Client: The target is a bacterial transposase IS200-like domain-containing protein.

Target sequence: MAQKAYSLSHTKWMCKYHVVFTPKYRRKVIYNQIRSDLGEIFRKLCQYKGIEIIEGHLMPDHVHMLLAIPPKYSVSSVMGYLKGKSSLMVFDKHANMKYKFGNRKFWAEGYYVSTVGLNEATIAKYIREQEKADIAIDRLSVKEYEDPFGRGPGRK

Starting minibinder: ETEGQLADGDPGDDRVTATVTLRYDPASREWVAVFEVGGERYVARGRTEYQMFVNALLVFAVAKRRVKARRRAQ

This is the structural model for those sequences.
Amino acid sequence: MAQKAYSLSHTKWMCKYHVVFTPKYRRKVIYNQIRSDLGEIFRKLCQYKGIEIIEGHLMPDHVHMLLAIPPKYSVSSVMGYLKGKSSLMVFDKHANMKYKFGNRKFWAEGYYVSTVGLNEATIAKYIREQEKADIAIDRLSVKEYEDPFGRGPGRK
Amino acid sequence: ETEGQLADGDPGDDRVTATVTLRYDPASREWVAVFEVGGERYVARGRTEYQMFVNALLVFAVAKRRVKARRRAQ
């Protein structure tokens, strides 16, 4: 089936957003099984709403994604949905993490968002390049990322 | 320079948002985020763009709480 660019413009014009959010307390917790579980959770939640994850990277202390969102949803509603549901689902699978978070939400309040123009491939490449820089600096500067609330009582 | 938005995740009428300007400062070799909330200017920095984003979100959480506390006092 040939796709007509303008008659399919609602799906091809789905608003695209670069979003960033972080675990509560800036905890470096998104690795190993939690990272795998969150990836699956975000994929399922987005699939249910017809949201496409164009690019996404889960770093230990933040999430960044390039999302295509159907026009019927606002960015605020999508972010509330993704963060709210994923917080509940990750705590269901990892009850010990819930205690570490004081029975509060997994994610810090708030998010960064910007709209992405016509060149999503450029933005996706940019996200990938920043992930490489973050990984390299994280390996070299772990001490510089001390949690202002510490690593828990009696740890050093 | 790029513009974006920092936004409160809570629904409702007391939601806080801020336009944020992002730039790279070649003199300091840092990424810089600048935004204004409640008439106050905030700056967050990072060696990488994503570290700047994390720091901006942490600063925004503080700024948002200040704005909401002021709203309750009025």
């Amino acid at each position: 089936m040939a796709q007509k660019a303008y008659s399919l413009s609602h799906t091809k014009w789905m608003c695209k957003y670069h979003v960033v959010f972080t675990p509560k307390y800036r905890r470096k917790v998104i690795y190993n099984q939690i990272r795998s579980d969150l990836g699956e959770i975000f994929r399922k939640l987005c699939q249910y709403k017809g949201i496409e994850i164009i690019e996404g990277h889960l770093m230990p202390d933040h999430v960044h994604m390039l999302l295509a969102i159907p026009p019927k949803y606002s960015v605020s509603s999508v972010m509330g949905y993704l963060k709210g549901k994923s917080s509940l689902m990750v705590f269901d699978k990892h009850a010990n993490m819930k205690y570490k978070f004081g029975n509060r939400k997994f994610w810090a309040e708030g998010y960064y968002v910007s709209t992405v123009g016509l060149n999503e491939a450029t933005i996706a490449k940019y996200i990938r390049e920043q992930e490489k820089a973050d990984i390299a600096i994280d390996r070299l500067s772990v001490k510089e990322y001390e949690d202002p609330f510490g690593r828990g009582p009696g740890r050093k | 320079e790029t513009e974006g938005q920092l936004a409160d995740g809570d629904p409702g009428d007391d939601r806080v948002t801020a336009t944020v300007t992002l730039r790279y400062d070649p003199a300091s070799r840092e990424w810089v985020a600048v935004f204004e909330v409640g008439g106050e200017r905030y700056v967050a920095r990072g060696r990488t763009e994503y570290q700047m984003f994390v720091n901006a979100l942490l600063v925004f959480a503080v700024a948002k709480r200040r704005v909401k506390a002021r709203r309750r006092a009025q």

Consultant: All the structures and changes in binding here are predictions, not measurements.

Client: What does Q5→E, in the binder's first strand, do in round one?

Consultant: It is predicted to be neutral. The backbone hydrogen bond to target V113 survives, and glutamate adds contact with that valine to no evident benefit. The starting design remains the incumbent, the best so far and the basis for the next round.

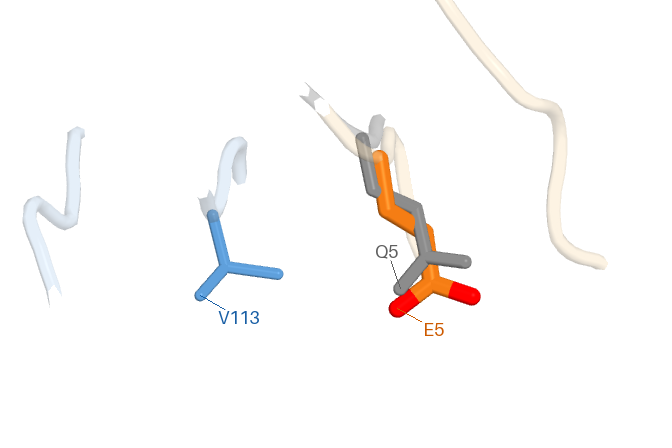
Q5→E beside target V113, with the old side chain gray, the new one orange and target residues blue. Each close-up shows one of several predicted models, with close polar atoms joined by dashes; the description keeps to bonds found in a majority of the models.

Client: How about L57→M, in the binder's helix?

Consultant: Predicted binding is weaker. Leucine rests against target V20 and Y111; methionine keeps Y111 but trades V20 for F21 and T22, while binder K64 loses its packing against target E109. The longer, more flexible chain may fit this patch less well.

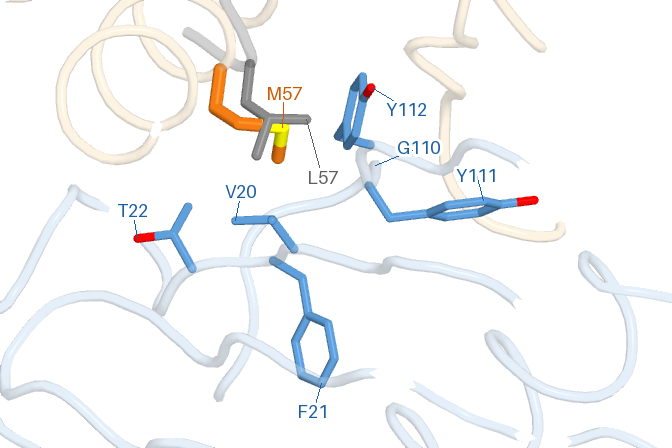
L57→M among target V20, F21, T22 and Y111.

Client: And L6→D in the first strand, with D8→A in the following loop?

Consultant: That pair comes out far behind in the prediction. Binder L6 originally lies against target Y112, and D8 sits near the like-charged target E109; the variant cannot be placed reliably. Putting a charge against the aromatic ring is a plausible cause, but neither substitution is tested alone.

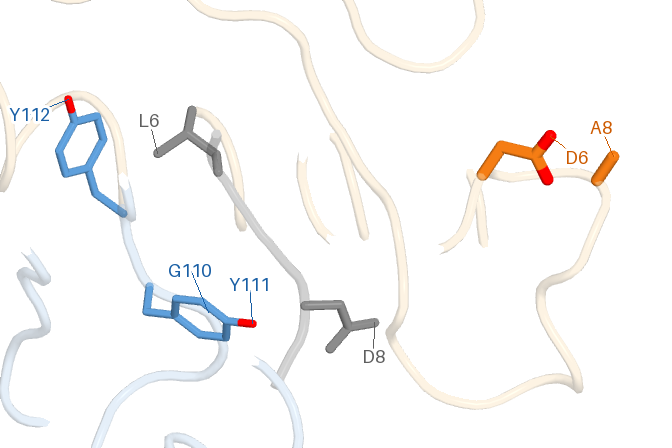
L6→D and D8→A overlaid on the incumbent's pose, near target Y111 and Y112.

Client: What if D8→E is paired with K64→E in the helix?

Consultant: The combination is predicted to be strongly deleterious, and no dependable binding arrangement emerges. It removes the lysine that forms a salt bridge with target E109 and would leave acidic side chains at both positions near that glutamate, so repulsion may contribute.

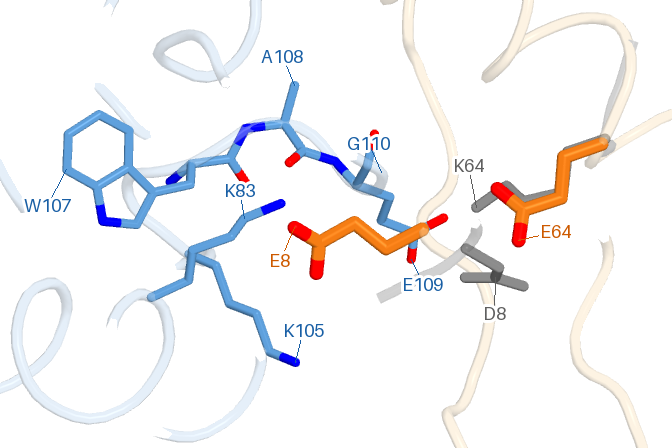
D8→E and K64→E overlaid on the incumbent's pose, around target E109.

Client: Round five returns to the helix with L57→F.

Consultant: This is a poorer predicted binder. The ring keeps target Y111 and reaches F21, T22 and Y112, but gives up V20. The binder shifts, separating its F53 from target H18 and its V54 from target H62, which suggests the extra bulk is hard to accommodate.

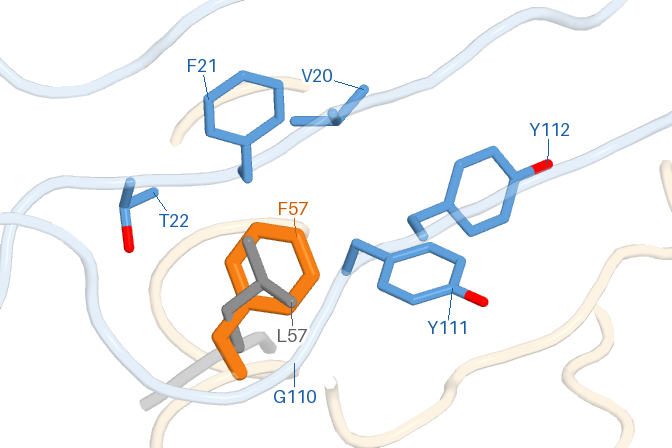
L57→F among target V20, F21, T22, Y111 and Y112.

Client: What about G4→A, in the first strand?

Consultant: Predicted binding is much weaker. Glycine only grazes target Y112, V113 and S114, and with alanine the binder's placement becomes uncertain. There may be no room for even a methyl group where the binder and target strands meet.

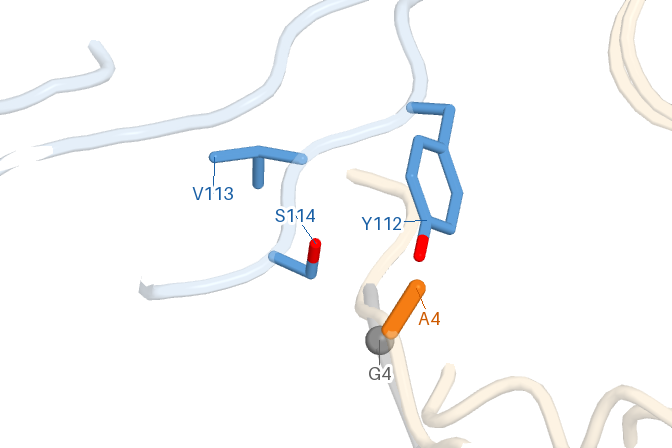
G4→A overlaid on the incumbent's pose, beside target Y112, V113 and S114.

Client: How does Q51→W fare in the helix?

Consultant: It comes out behind in the prediction, without a well-defined bound position. Glutamine only brushes target I137, so lost contacts explain little; the large indole might crowd the edge of the interface.

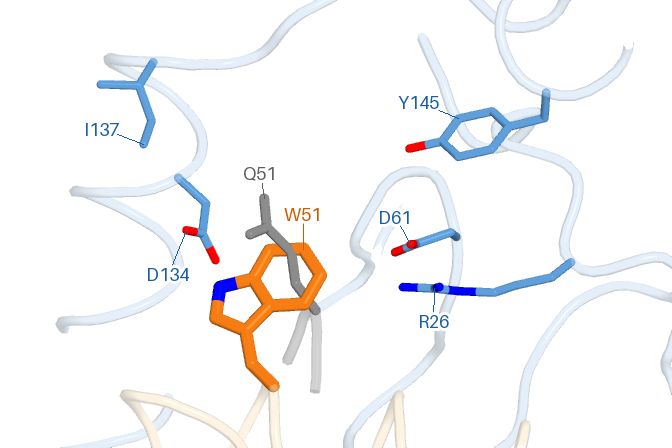
Q51→W near target R26, D134 and I137.

Client: Next comes L6→K in the strand, with Y50→H in the helix.

Consultant: The result is a far poorer predicted binder with no trustworthy placement. It replaces both the leucine against target Y112 and the tyrosine against target H62, H64, Q130 and D134. A charge at the first site or a smaller ring at the second could each disrupt packing.

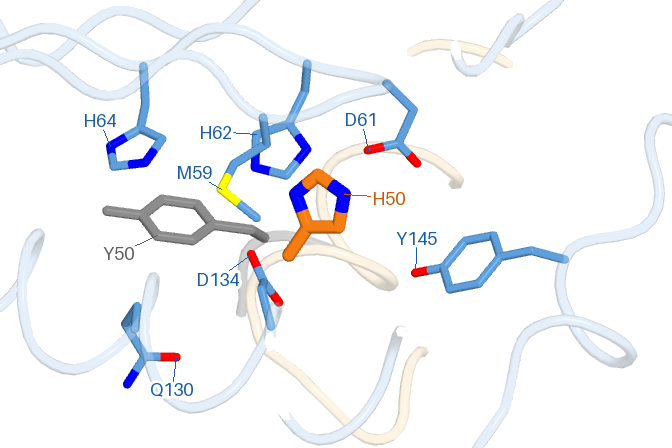
Y50→H overlaid on the incumbent's pose, among target H62, H64, Q130 and D134.

Client: And the loop substitution D10→E?

Consultant: Predicted binding is essentially unchanged, so the incumbent stays. A glancing contact with target K105 gives way to an equally faint one with target G80, consistent with a peripheral position.

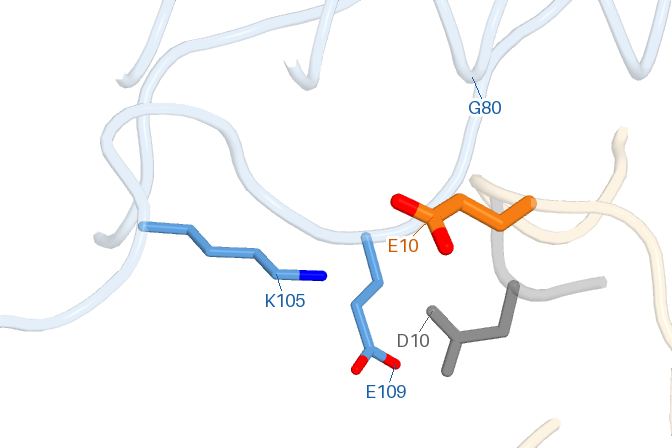
D10→E near target G80, K105 and E109.

Client: What happens next door, with G9→D?

Consultant: It is predicted to be beneficial and gives a new incumbent. Glycine merely skims target G110 and Y111, whereas aspartate forms a salt bridge with target K83, hydrogen-bonds to the G110 backbone and lies against E109. Binder V54 also gains target T22. The carboxylate probably anchors the loop.

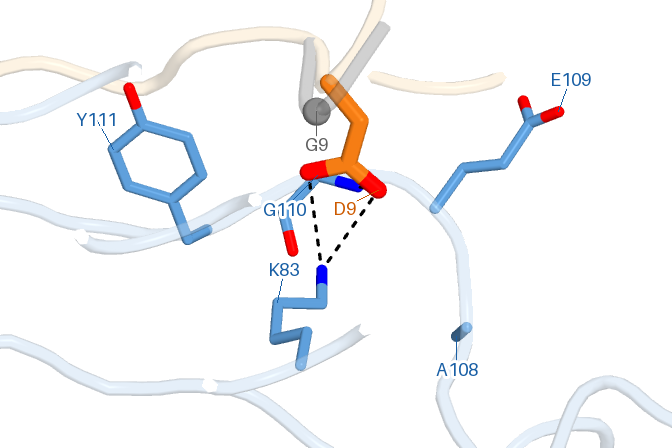
G9→D among target K83, E109, G110 and Y111.

Client: With D9 carried forward, what do Q5→W and A7→T do in the first strand?

Consultant: Together they fall far behind in the prediction. The original residues make backbone hydrogen bonds to target V113 and Y111, respectively, but the variant has no convincing docked arrangement. The larger side chains may disturb that pairing, though their effects cannot be separated.

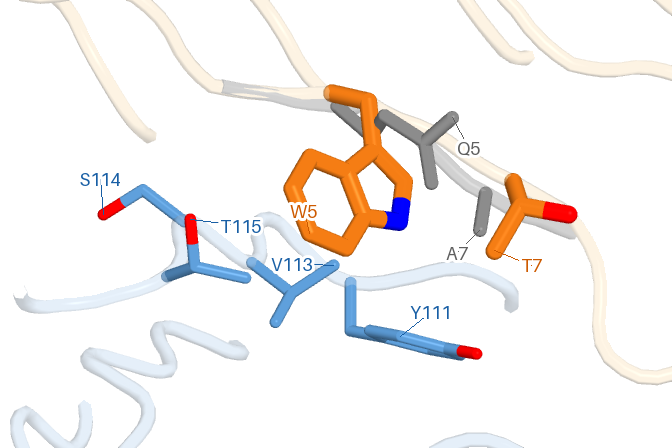
Q5→W and A7→T overlaid on the incumbent's pose, along target Y111 and V113.

Client: Round twelve is V54→A, in the helix.

Consultant: It comes out level in the prediction, and valine stays. Alanine contacts target R26 in place of T22. Binder Y50 and N55 gain hydrogen bonds to target H64 and R26, respectively, while binder F53 loses H64. These changes may cancel.

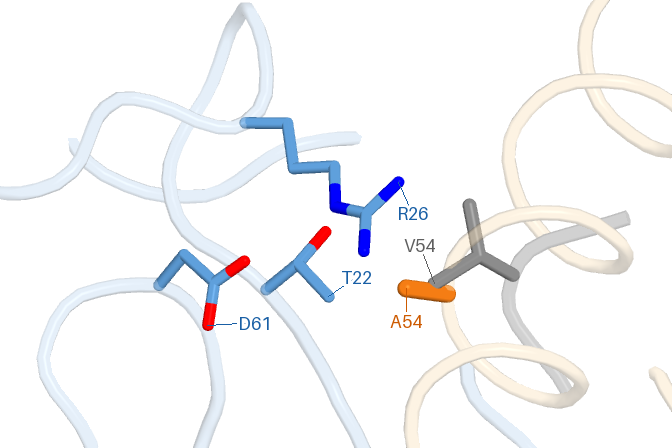
V54→A near target T22 and R26.

Client: What about Y50→L, a helical turn earlier?

Consultant: That is predicted to be deleterious. Leucine retains target H62 but loses D134, and binder V54 parts from target T22. A shorter aliphatic chain seems less suited than tyrosine to this broad, partly polar surface.

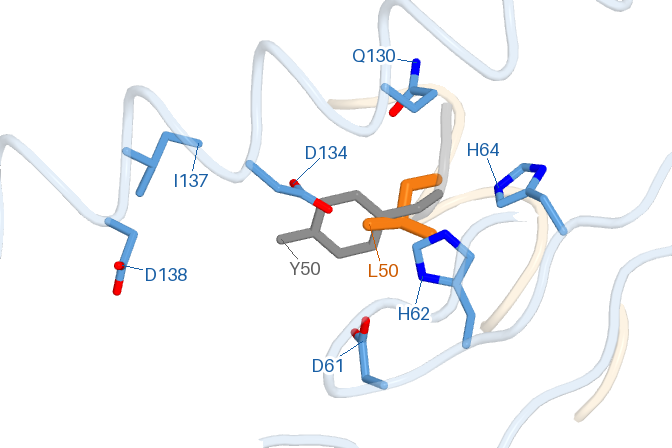
Y50→L among target H62, H64 and D134.

Client: And D9→N, back in the loop?

Consultant: Predicted binding is far weaker. Asparagine hydrogen-bonds to target K83 and touches Y111, but the salt bridge, the G110 backbone bond and the E109 contact disappear. The binder also shifts, losing helix contacts with target H64 and T22. Since the two side chains are similar in size, the charge likely matters.

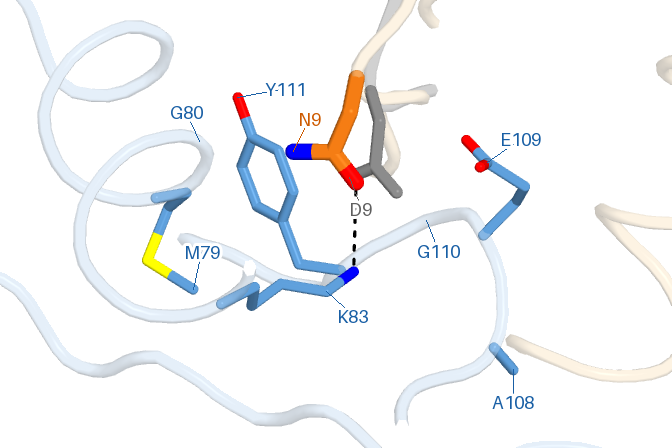
D9→N among target K83, E109, G110 and Y111.

Client: How does the helix take L57→A?

Consultant: The variant is a much poorer predicted binder, and its position on the target is unresolved. Alanine removes most of the side chain that meets target Y111. With methionine and phenylalanine also behind, this site appears to need leucine's shape as well as its hydrophobicity.

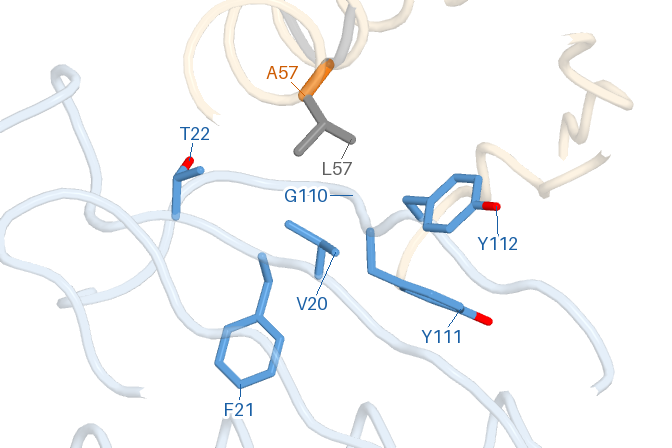
L57→A overlaid on the incumbent's pose, near target V20, Y111 and Y112.

Client: What about A7→V in the strand, with D10→A in the loop?

Consultant: They come out ahead in the prediction, and both join the incumbent. Valine keeps the backbone bond and packing with target Y111; A10 skims target E109, where D10 has no lasting contact. Binder D9 moves its packing from E109 to Y111, and binder R15 loses its hydrogen bond to Y111. Valine's preference for strands could help, as could less negative charge near E109, but neither is isolated.

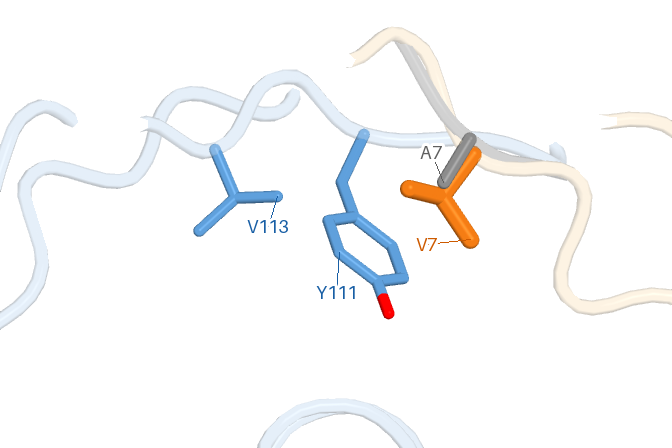
A7→V beside target Y111 and V113.

Client: On that background, what does the strand substitution Q5→L do?

Consultant: It weakens predicted binding. Leucine keeps the backbone bond to target V113 and adds packing there, while binder D9 regains target E109. These contacts do not explain the loss.

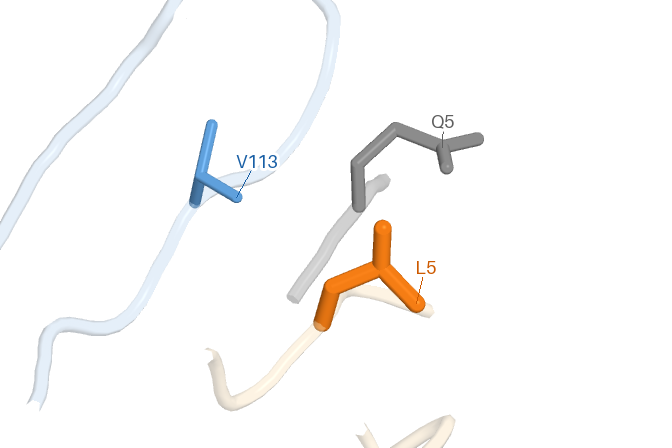
Q5→L beside target V113.

Client: And P11→D in the loop, with Y50→F in the helix?

Consultant: The pair is predicted to be deleterious. Binder position 11 makes no persistent contact either way. Phenylalanine keeps target H62 and D134 but exchanges D61 for Q130. Binder V54 loses target T22, and binder D9 leans toward target K83 and E109 instead of Y111. Either the missing hydroxyl or a loop loosened by losing proline could be responsible.

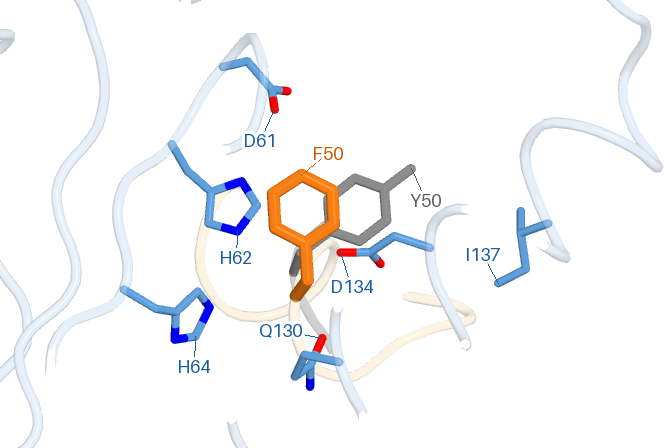
Y50→F among target D61, H62, Q130 and D134.

Client: How does F53→I fare in the helix?

Consultant: Predicted binding is stronger, making this the incumbent. Isoleucine keeps target V20 and Y112 while releasing H18. The binder shifts: its Y50 gains target V20 and H64, and its D9 packing returns from target Y111 to E109. The smaller hydrophobic side chain may let the helix settle more favorably.

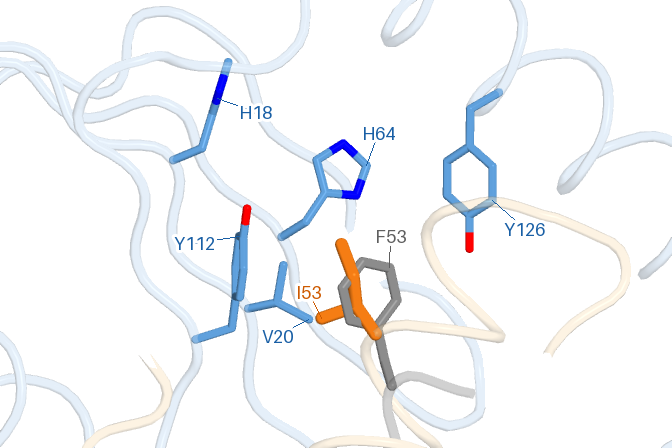
F53→I among target H18, V20, H64 and Y112.

Client: Which design is best overall?

Consultant: The one carrying A7→V, G9→D, D10→A and F53→I, a far better predicted binder than the start.

Its sequence: ETEGQLVDDAPGDDRVTATVTLRYDPASREWVAVFEVGGERYVARGRTEYQMIVNALLVFAVAKRRVKARRRAQ

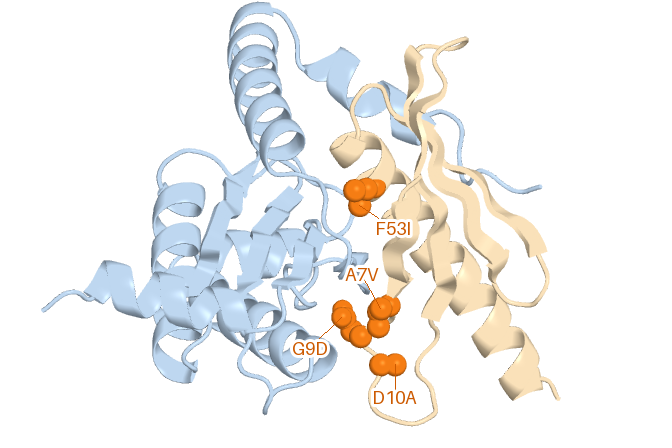
The final complex, with the target pale blue, the binder pale orange and side chains that differ from the start as orange spheres.

Client: So what does this target want from a binder?

Consultant: The predictions favor a strand whose positions 5 and 7 pair with the backbone of target V113 and Y111, with glycine at 4, glutamine or glutamate at 5, and hydrophobic binder residues L6, V20 and L22 around target Y112. Valine at 7 and alanine at 10 are supported as a pair. In the loop, they favor aspartate at 9, reaching target K83 and the G110 backbone.

On the helix, they favor tyrosine at 50 against target H62 and H64, isoleucine at 53 against target V20 and Y112, and leucine at 57 against target Y111. Binder position 54 tolerates valine or alanine, and binder K64 supplies a salt bridge to target E109.

They argue against enlarging binder G4, neutralizing D9, reshaping L57, or placing leucine at 5 or 50 or tryptophan at 51. A charge at 6 and a charge reversal at 64 also look unfavorable, though that evidence comes only from paired substitutions.